# Mutations in a minibinder against a bacterial ABC transporter-related protein

A tryptophan, flanked by other aromatic residues, marks the binding site on this target, a bacterial ABC transporter-related protein. The starting design was a helical minibinder of 73 residues. No binder was made or tested, and all structures and binding effects were computed.

Target sequence: MDTIILKDIRKVYKNGVEALKDINISIKAGEIVGLIGPNGAGKTTLLNIILGLLKPTEGVSKILGVDTDKMTKRERKKIGFILDGPGLYDDLTVDENIKFWSELYEVSQIRGEALLNQWGLYENKGSLVKELSAGMKQKLAISRAFLHDPSIVLMDEPTSNLDPVARKNMVEFLKSLHDKEKTLLITSHDLFDIERICSRIILLRKGQIVVSGNMEELKEALGVRMGVTIKVSNKIPDDIINEISKDSEINVIGEKELILSGDKISPPSVVRYLVNKGIDVERVEEEKVTLEDIYTYIVKEDEE

Starting binder: MSDLEKAMRRFEERRRLIDAAGSDDVDRVIRSLADLAVYLRFVFPLSDEEYAELQRVFDEYARELRRRKAEAR

The predicted pose of the binder on its target:
């Protein structure tokens, strides 16, 4: 079940910089996981350790049940990645680049052309890579990373430096990989993109995991709750206001509005109570807590 | 054919393409070579000694490219 495991990982570079401290991560097959954090938080160091390209100072890194420093060709063929460099040569054509990689991975040119067509690059196959837009170069790098049909893909900042249209298309593509049961680990600085793409999020800061989980788990762990507004059609009778105001998580605003804060009060239970008392509920609106809200909360708490 | 020999063959193929293309941006070419070395290390599970040898050959070619640029000016 767990496809990527990091246990007690520590990394100290020769210059004394401790890039990672006590990292514990478990990624299951089929998860699309976002690794977020500021520059210098340790994201690239973590990816390199998972790929076996960098040896941790302490701890164990496993992929597909095998220590990353002991992967054979069998495991490596199941892994695709895009790091800082896209693995493309700008002075060759799109087709020449794909041919090079197709031969390296021992896959057919038919597969290479199919991926180019999928990404809208087929008409550009005679173009030099240096002539492509940043978005087109990124699509080509993705095509290269998927040539051998990996089940696990690691991507460093896949949506950065893209124009808005290319970025939206990339986000939708990455989201679609969930239906194909690919395991994905994506780094990003863009919290909005990560929230849309990933089912689970790992926040890395100063070499440490601050939080990990899906949006609901992050909210719960940090005590951050949605505010729910309930608007009613009729004035709420004073005796009902007095009764519901006993609960500190319910705030009555004016005569026709309630704000529910916190996690102990179920909005459906409040709606049911009001309706049973003859009060018509006109609207229930929830304010969504974004990943940016959670990140801001965490940064503020660390300052204390 | 050993994994190092396979990796070297792919480097030689890329080197021939670079030489034929004659790029003016040597720093960009050298960065692309560094990228290739990382991917070759991953595709062909090279020992530390084998990877060091691959890197030595890449570095030698990078110095040659810089030398050619300096002599052209």
């Amino acid at each position: 079940m767990d496809t990527i495991i990091l246990k007690d990982i520590r990394k100290v570079y020769k210059n004394g910089v401790e890039a990672l401290k006590d990292i514990n991560i478990s990624i299951k097959a089929g998860e699309i996981v976002g690794l977020i954090g500021p520059n210098g938080a340790g994201k690239t160091t973590l990816l390199n350790i998972i790929l076996g390209l960098l040896k941790p100072t302490e701890g164990v890194s496993k992929i597909l049940g095998v220590d990353t420093d002991k992967m054979t060709k069998r495991e490596r063929k199941k892994i695709g990645f895009i790091l800082d460099g896209p693995g493309l040569y700008d002075d060759l054509t799109v087709d020449e680049n794909i041919k090079f990689w197709s031969e390296l991975y021992e896959v057919s040119q038919i597969r290479g052309e199919a991926l180019l067509n999928q990404w809208g690059l087929y008409e550009n196959k005679g173009s030099l890579v240096k002539e492509l837009s940043a978005g087109m170069k990124q699509k080509l790098a993705i095509s290269r990373a998927f040539l051998h049909d990996p089940s696990i893909v690691l991507m460093d900042e896949p949506t950065s430096n893209l124009d808005p249209v290319a970025r939206k298309n990339m986000v939708e593509f990455l989201k679609s990989l969930h239906d194909k049961e690919k395991t994905l680990l994506i780094t990003s600085h863009d919290l909005f993109d990560i929230e849309r793409i990933c089912s689970r999020i790992i926040l890395l800061r100063k070499g440490q995991i601050v939080v990990s989980g899906n949006m609901e788990e992050l909210k719960e762990a940090l005590g951050v709750r949605m505010g729910v507004t309930i608007k009613v059609s009729n004035k709420i009778p004073d005796d009902i206001i007095n009764e519901i105001s006993k609960d500190s998580e319910i705030n009555v605003i004016g005569e026709k509005e309630l704000i529910l804060s916190g996690d102990k009060i179920s909005p459906p239970s409040v709606v049911r109570y009001l309706v049973n008392k003859g009060i018509d509920v006109e609207r229930v609106e929830e304010e969504k807590v974004t990943l940016e809200d959670i990140y801001t909360y965490i940064v503020k708490e660390d300052e204390e | 054919m050993s994994d190092l020999e396979k990796a070297m063959r792919r480097f030689e193929e890329r080197r021939r393409l670079i030489d034929a293309a004659g790029s003016d941006d040597v720093d960009r070419v050298i960065r692309s070579l560094a990228d290739l070395a990382v991917y070759l290390r991953f595709v062909f599970p090279l020992s530390d000694e084998e990877y060091a040898e691959l890197q030595r050959v890449f570095d030698e070619y990078a110095r040659e490219l810089r030398r050619r640029k300096a002599e052209a000016r």

Below, residues numbered up to 45 belong to the binder and those from 51 upward to the target. Each mutant was made from and compared with the running best, initially the starting design.

1. E13F+S23Y+V43M. Glu13 lay near the like-charged target Glu103, Ser23 had no stable contact, and Val43 rested on Leu104 and Tyr105. The mutant was much less likely to bind, by the model. Phe13 reached Phe100 and Tyr23 grazed Tyr89 and Asp91, while Met43 kept only Tyr105. No single mutation could be blamed.

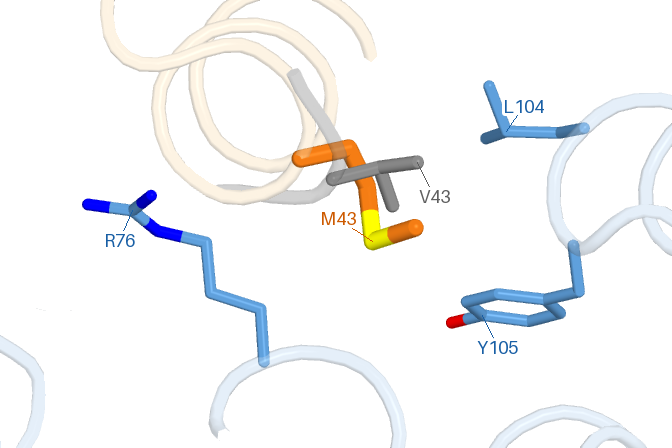
V43M beside target Arg76, Leu104 and Tyr105, with the old side chain gray, the new one orange and target residues blue. Throughout, dashed lines are the polar contacts of just the one model drawn; a bond that most other predictions lack is treated as absent in the text.

2. D35Q. Asp35, in the second helix, lay against target Gly85. Predicted binding was essentially unchanged, and the mutation was not kept. Gln35 hydrogen-bonded to the backbone of Asp84 and Gly87, but binder Tyr39 lost its bond to Gly85, so gains and losses may have cancelled.

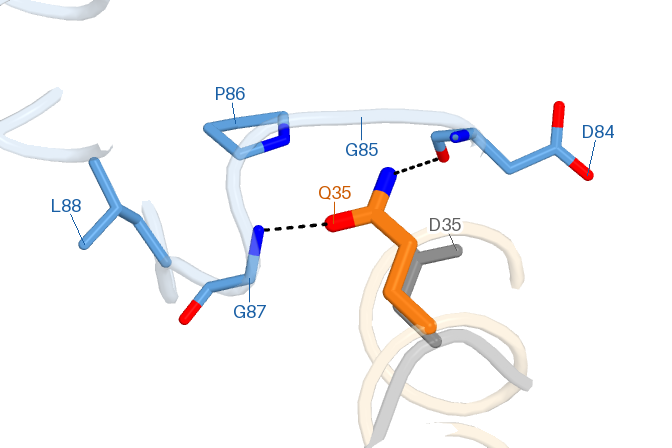
D35Q beside the target loop from Asp84 to Leu88.

3. R14S+R28A+R41L. Arg14 contacted target Tyr89 and Phe100, Arg28 formed salt bridges with Asp90 and Asp91, and Arg41 lay on Leu53 and bonded to its backbone. A large predicted loss followed. Ser14 hydrogen-bonded to Tyr89, Ala28 made no lasting contact, and Leu41 only brushed Arg76. Lost packing at 14 or the lost backbone bond at 41 may have contributed.

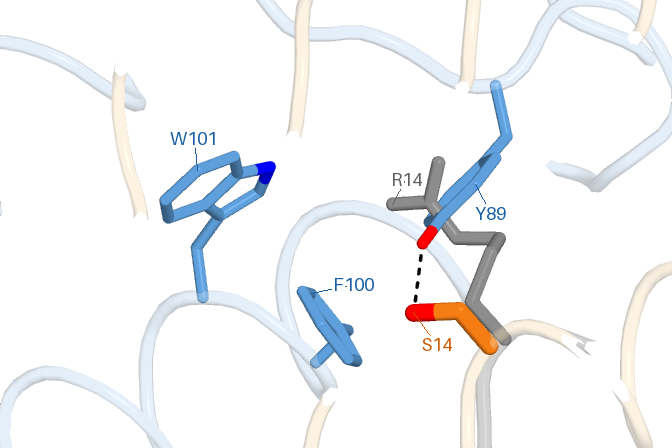
R14S with target Tyr89, Phe100 and Trp101.

4. L40V. Leu40, in the second helix, packed against target Leu104. The mutation was predicted to weaken binding greatly. Val40 only grazed Phe100, and neighboring Arg41 lost its hold on Leu53. Valine was probably too short to reach Leu104, and its branching also suits a helix less well.

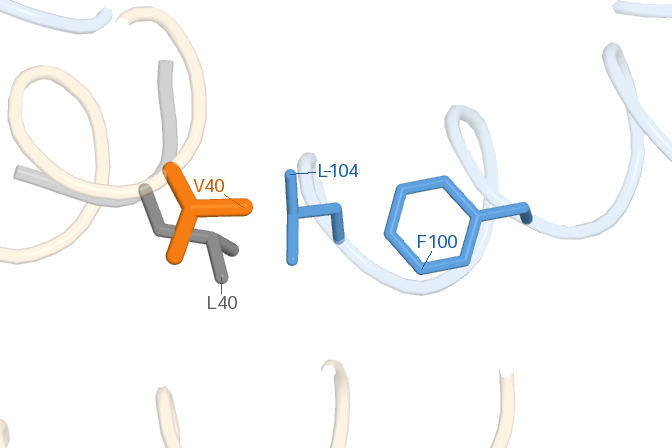
L40V with target Phe100 and Leu104.

5. D35S+L40V+V43F. The original residues touched target Gly85, Leu104, and Leu104 with Tyr105, respectively. The model made this mutant far less likely to bind. Ser35 bonded to the backbone of Gly85 and Gly87, and Phe43 met Arg76 and Tyr105, but neither Val40 nor Phe43 held Leu104. L40V, already costly alone, could have accounted for the result.

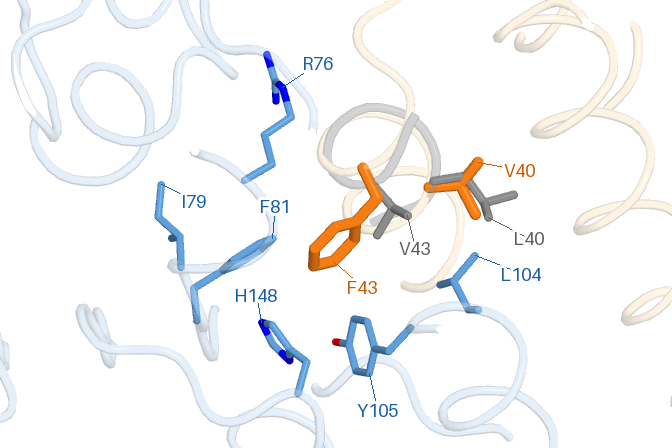
V43F and L40V with target residues including Arg76, Leu104 and Tyr105.

6. R28F+D35N+F42T. Arg28 paired with target Asp90 and Asp91, and Asp35 touched Gly85. Phe42 sat among Leu51, Leu53, Arg76, Ile79 and Phe81. Together the mutations were predicted to impair binding severely. The mutant could not be placed reliably on the target. A small, polar threonine plausibly left the hydrophobic pocket unfilled, although F42T was not tried alone.

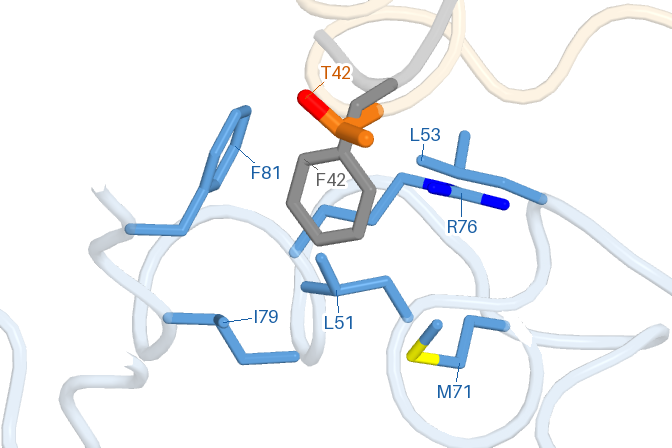
F42T with target Leu51, Leu53, Arg76, Ile79 and Phe81.

7. E13V+Y39N+L40K. Glu13 lay near target Glu103 and Leu40 on Leu104. Tyr39 contacted Phe81, Gly87, Trp101 and Arg144, and hydrogen-bonded to Arg144 and the backbone of Phe81, Leu83 and Gly85. The predicted loss was large. The binding arrangement was too uncertain for contacts to be assigned, but a charged lysine facing Leu104 was one possible cause.

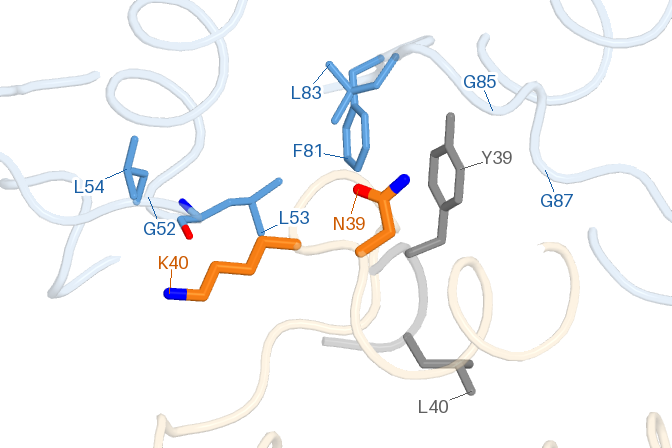
Y39N and L40K, laid onto the earlier design's pose, with target residues including Leu53, Phe81 and Gly85.

8. K6W+R28A+S32E. Lys6 lay near the like-charged target Lys73, Arg28 bridged to Asp90 and Asp91, and Ser32 skimmed Leu88 and Tyr89. The mutant was about as likely to bind, by the model, and was set aside. Trp6 and Ala28 found no regular partner, while Glu32 met Tyr89 and bonded to the Asp90 backbone despite their shared charge. The Arg28 salt bridges thus appeared dispensable, unless the other mutations compensated.

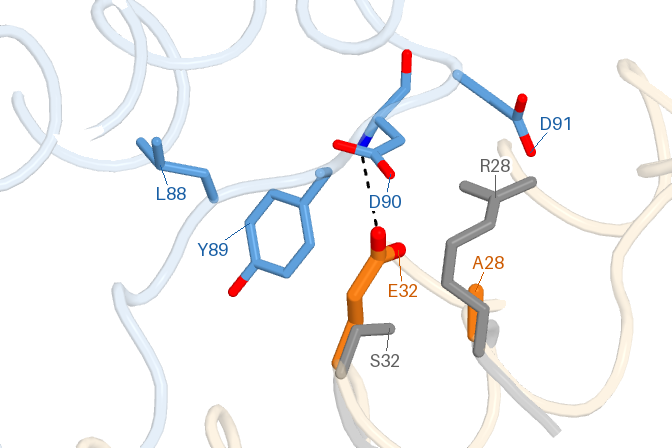
S32E and R28A beside target Leu88, Tyr89, Asp90 and Asp91.

9. L17E+L36I+F42Y. Leu17 touched target Leu92, Leu36 lay on Phe100 and Trp101, and Phe42 filled the pocket by Leu51 and Phe81. This combination was predicted to weaken binding. Tyr42 stayed in the pocket and bonded to the Leu51 backbone, but Glu17 scarcely reached Leu92, and Ile36 left Phe100 for Gly87, Leu88 and Tyr89. Poorer cover of Leu92 and Phe100 may have outweighed the new contacts.

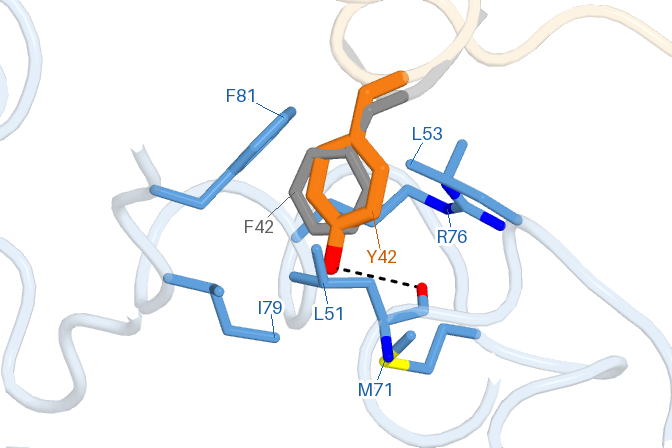
F42Y with target Leu51, Leu53, Arg76, Ile79 and Phe81.

10. Y39W. Tyr39 sat against target Phe81, Trp101 and Arg144, hydrogen-bonding to Arg144 and nearby backbone. The result was a large predicted loss. Trp39 kept that packing but none of the hydrogen bonds, and binder Asp35 and Arg41 also lost contacts. The larger ring probably fitted poorly and disturbed the seating of the helix.

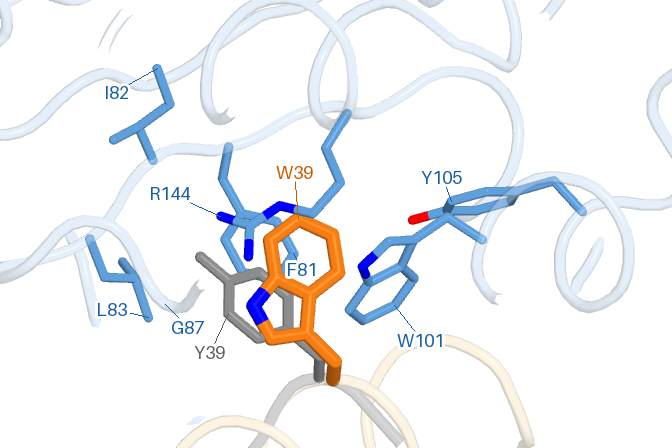
Y39W with target residues including Phe81, Trp101 and Arg144.

11. I18K. Ile18, in the first helix, lay on target Tyr89. Binding was predicted to weaken sharply. Lys18 instead met Leu92 and formed a salt bridge with Glu96, while binder Arg10 lost Leu104. The helix seemed to have shifted, at a cost the new charge pair did not repay.

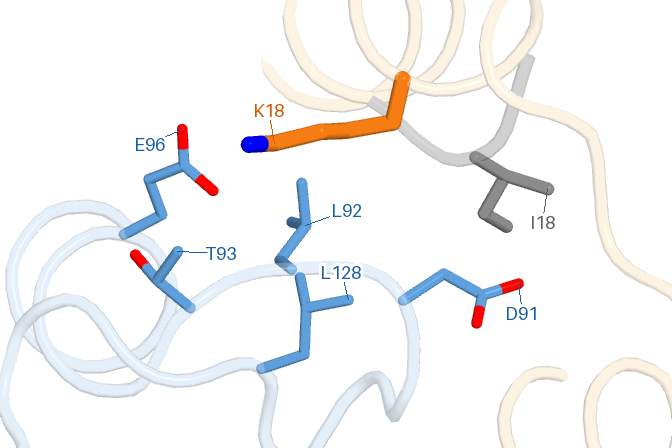
I18K, with the old binder laid onto the new pose, near target Asp91, Leu92 and Glu96.

12. A21G. Ala21, in the first helix, only grazed target Asp91. The mutant was less likely to bind, by the model. Gly21 made no lasting contact, and binder Tyr39 lost touch with Gly85 and Gly87. The local contact explained little, but glycine may have loosened the helix.

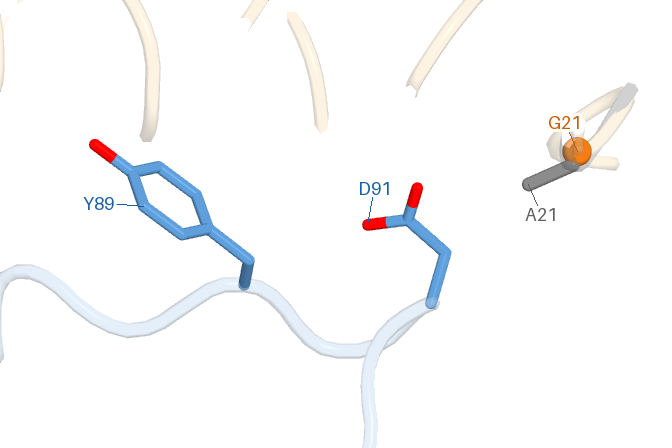
A21G near target Tyr89 and Asp91.

13. R10F+R28E+F44V. Arg10 lay on target Glu103 and Leu104, holding Glu103 by a salt bridge and a backbone hydrogen bond. Arg28 paired with Asp90 and Asp91, and Phe44 touched Leu104. These mutations were predicted to impair binding. Phe10 added packing on Phe100 but lost the polar bonds, Glu28 faced the like-charged Asp90, and Val44 hardly reached Leu104. Any of these could have contributed.

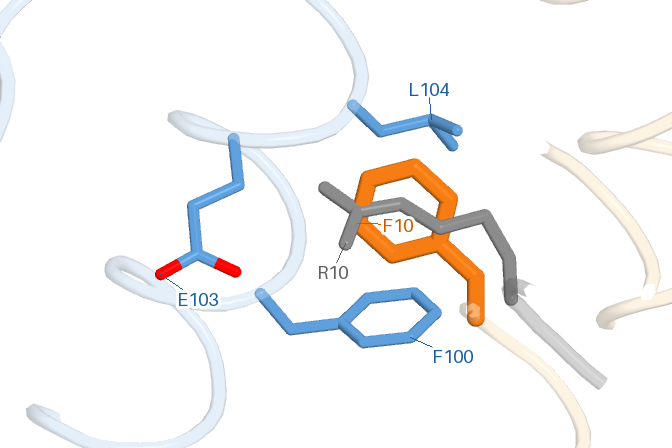
R10F with target Phe100, Glu103 and Leu104.

14. I18V+R28Q+P45V. Ile18 touched target Tyr89, Arg28 bridged to Asp90 and Asp91, and Pro45, in the loop after the second helix, lay on Lys73 and Arg76. The mutant was more likely to bind, by the model, and became the running best with all three mutations. Val18 kept Tyr89, Gln28 touched Asp90 without salt bridges, and Val45 additionally reached Thr72. Binder Ser32 gained a bond to the Leu88 backbone. Broader packing may have helped, but no mutation was isolated.

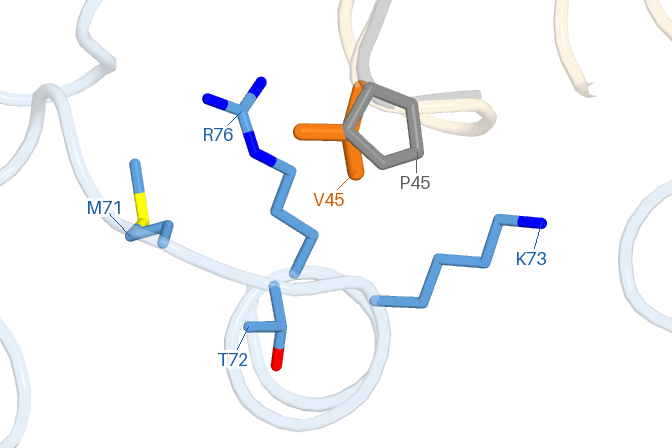
P45V with target Met71, Thr72, Lys73 and Arg76.

15. E13L. Glu13 still lay near target Glu103. The model showed no clear change in binding, and the mutation was dropped. Leu13 reached Phe100, while binder Val43 lost Leu104. Removing the like-charge pairing apparently mattered little.

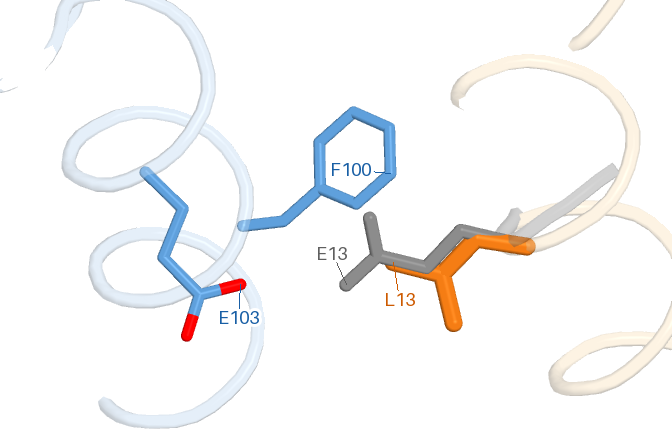
E13L with target Phe100 and Glu103.

16. Y39Q. In the running best, Tyr39 contacted target Phe81, Gly87, Trp101 and Arg144, and bonded to Arg144 and the backbone of Phe81 and Gly85. Predicted binding stayed about level, and tyrosine was retained. Gln39 packed on Phe81 and Trp101 and hydrogen-bonded to Tyr105. Unlike bulky tryptophan, a slim polar side chain could apparently fit and find another partner.

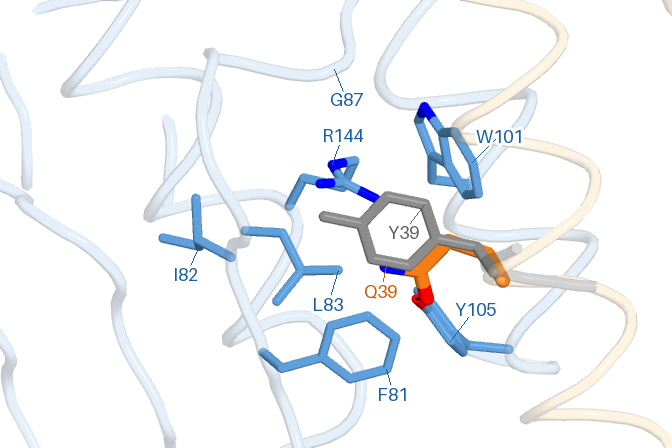
Y39Q with target residues including Phe81, Trp101, Tyr105 and Arg144.

17. R14M. Arg14, in the first helix, lay against target Tyr89 and Phe100. The mutation was predicted to strengthen binding and was kept. Met14 held both rings and added Leu92. Binder Ala21 and Ser32 gained packing on Asp91 and Tyr89, while Val18 and Val29 lost Tyr89. Methionine probably suited this hydrophobic patch by offering reach and flexibility without a charge.

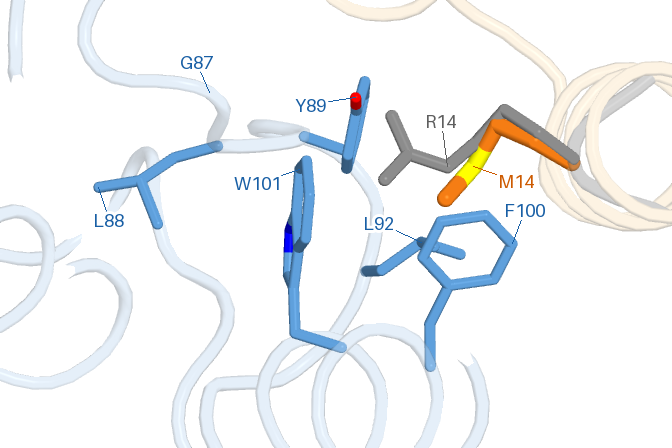
R14M with target residues including Tyr89, Leu92 and Phe100.

The best design overall carried R14M+I18V+R28Q+P45V. Its interface was modelled with confidence, and it was more likely to bind than the starting design, by the model.

Final binder: MSDLEKAMRRFEEMRRLVDAAGSDDVDQVIRSLADLAVYLRFVFVLSDEEYAELQRVFDEYARELRRRKAEAR

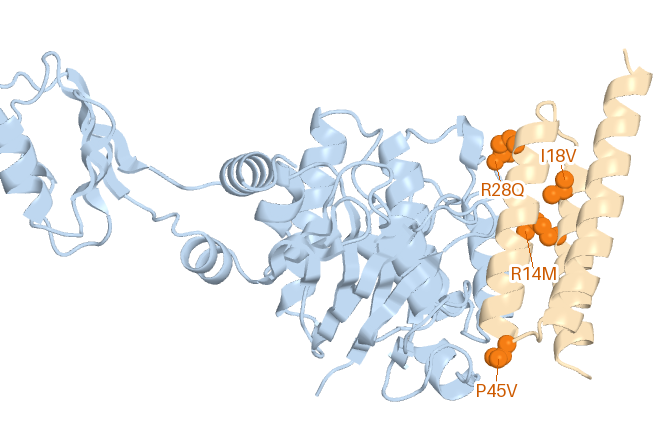
The final complex, with the target pale blue, the binder pale orange and side chains that differ from the start as orange spheres.

The predictions favored hydrophobic side chains long enough to reach the target's nonpolar patches. The clearest cases were methionine at binder position 14, against target Tyr89, Leu92 and Phe100, and leucine at 40, against Leu104. Position 39, beside Phe81 and Trp101, accepted tyrosine or glutamine, both able to hydrogen-bond. Evidence from combined mutations also supported keeping Phe42 in the Leu51 and Phe81 pocket, Leu36 on Phe100 and Trp101, Arg10 at Glu103 and Arg41 at the Leu53 backbone, along with valine at 18 and 45 and glutamine at 28. Salt bridges from 28 appeared unnecessary, and positions 13 and 35 tolerated leucine and glutamine, respectively. The predictions argued against shortening Leu40, enlarging Tyr39 to tryptophan, and placing lysine at 18 or glycine at 21.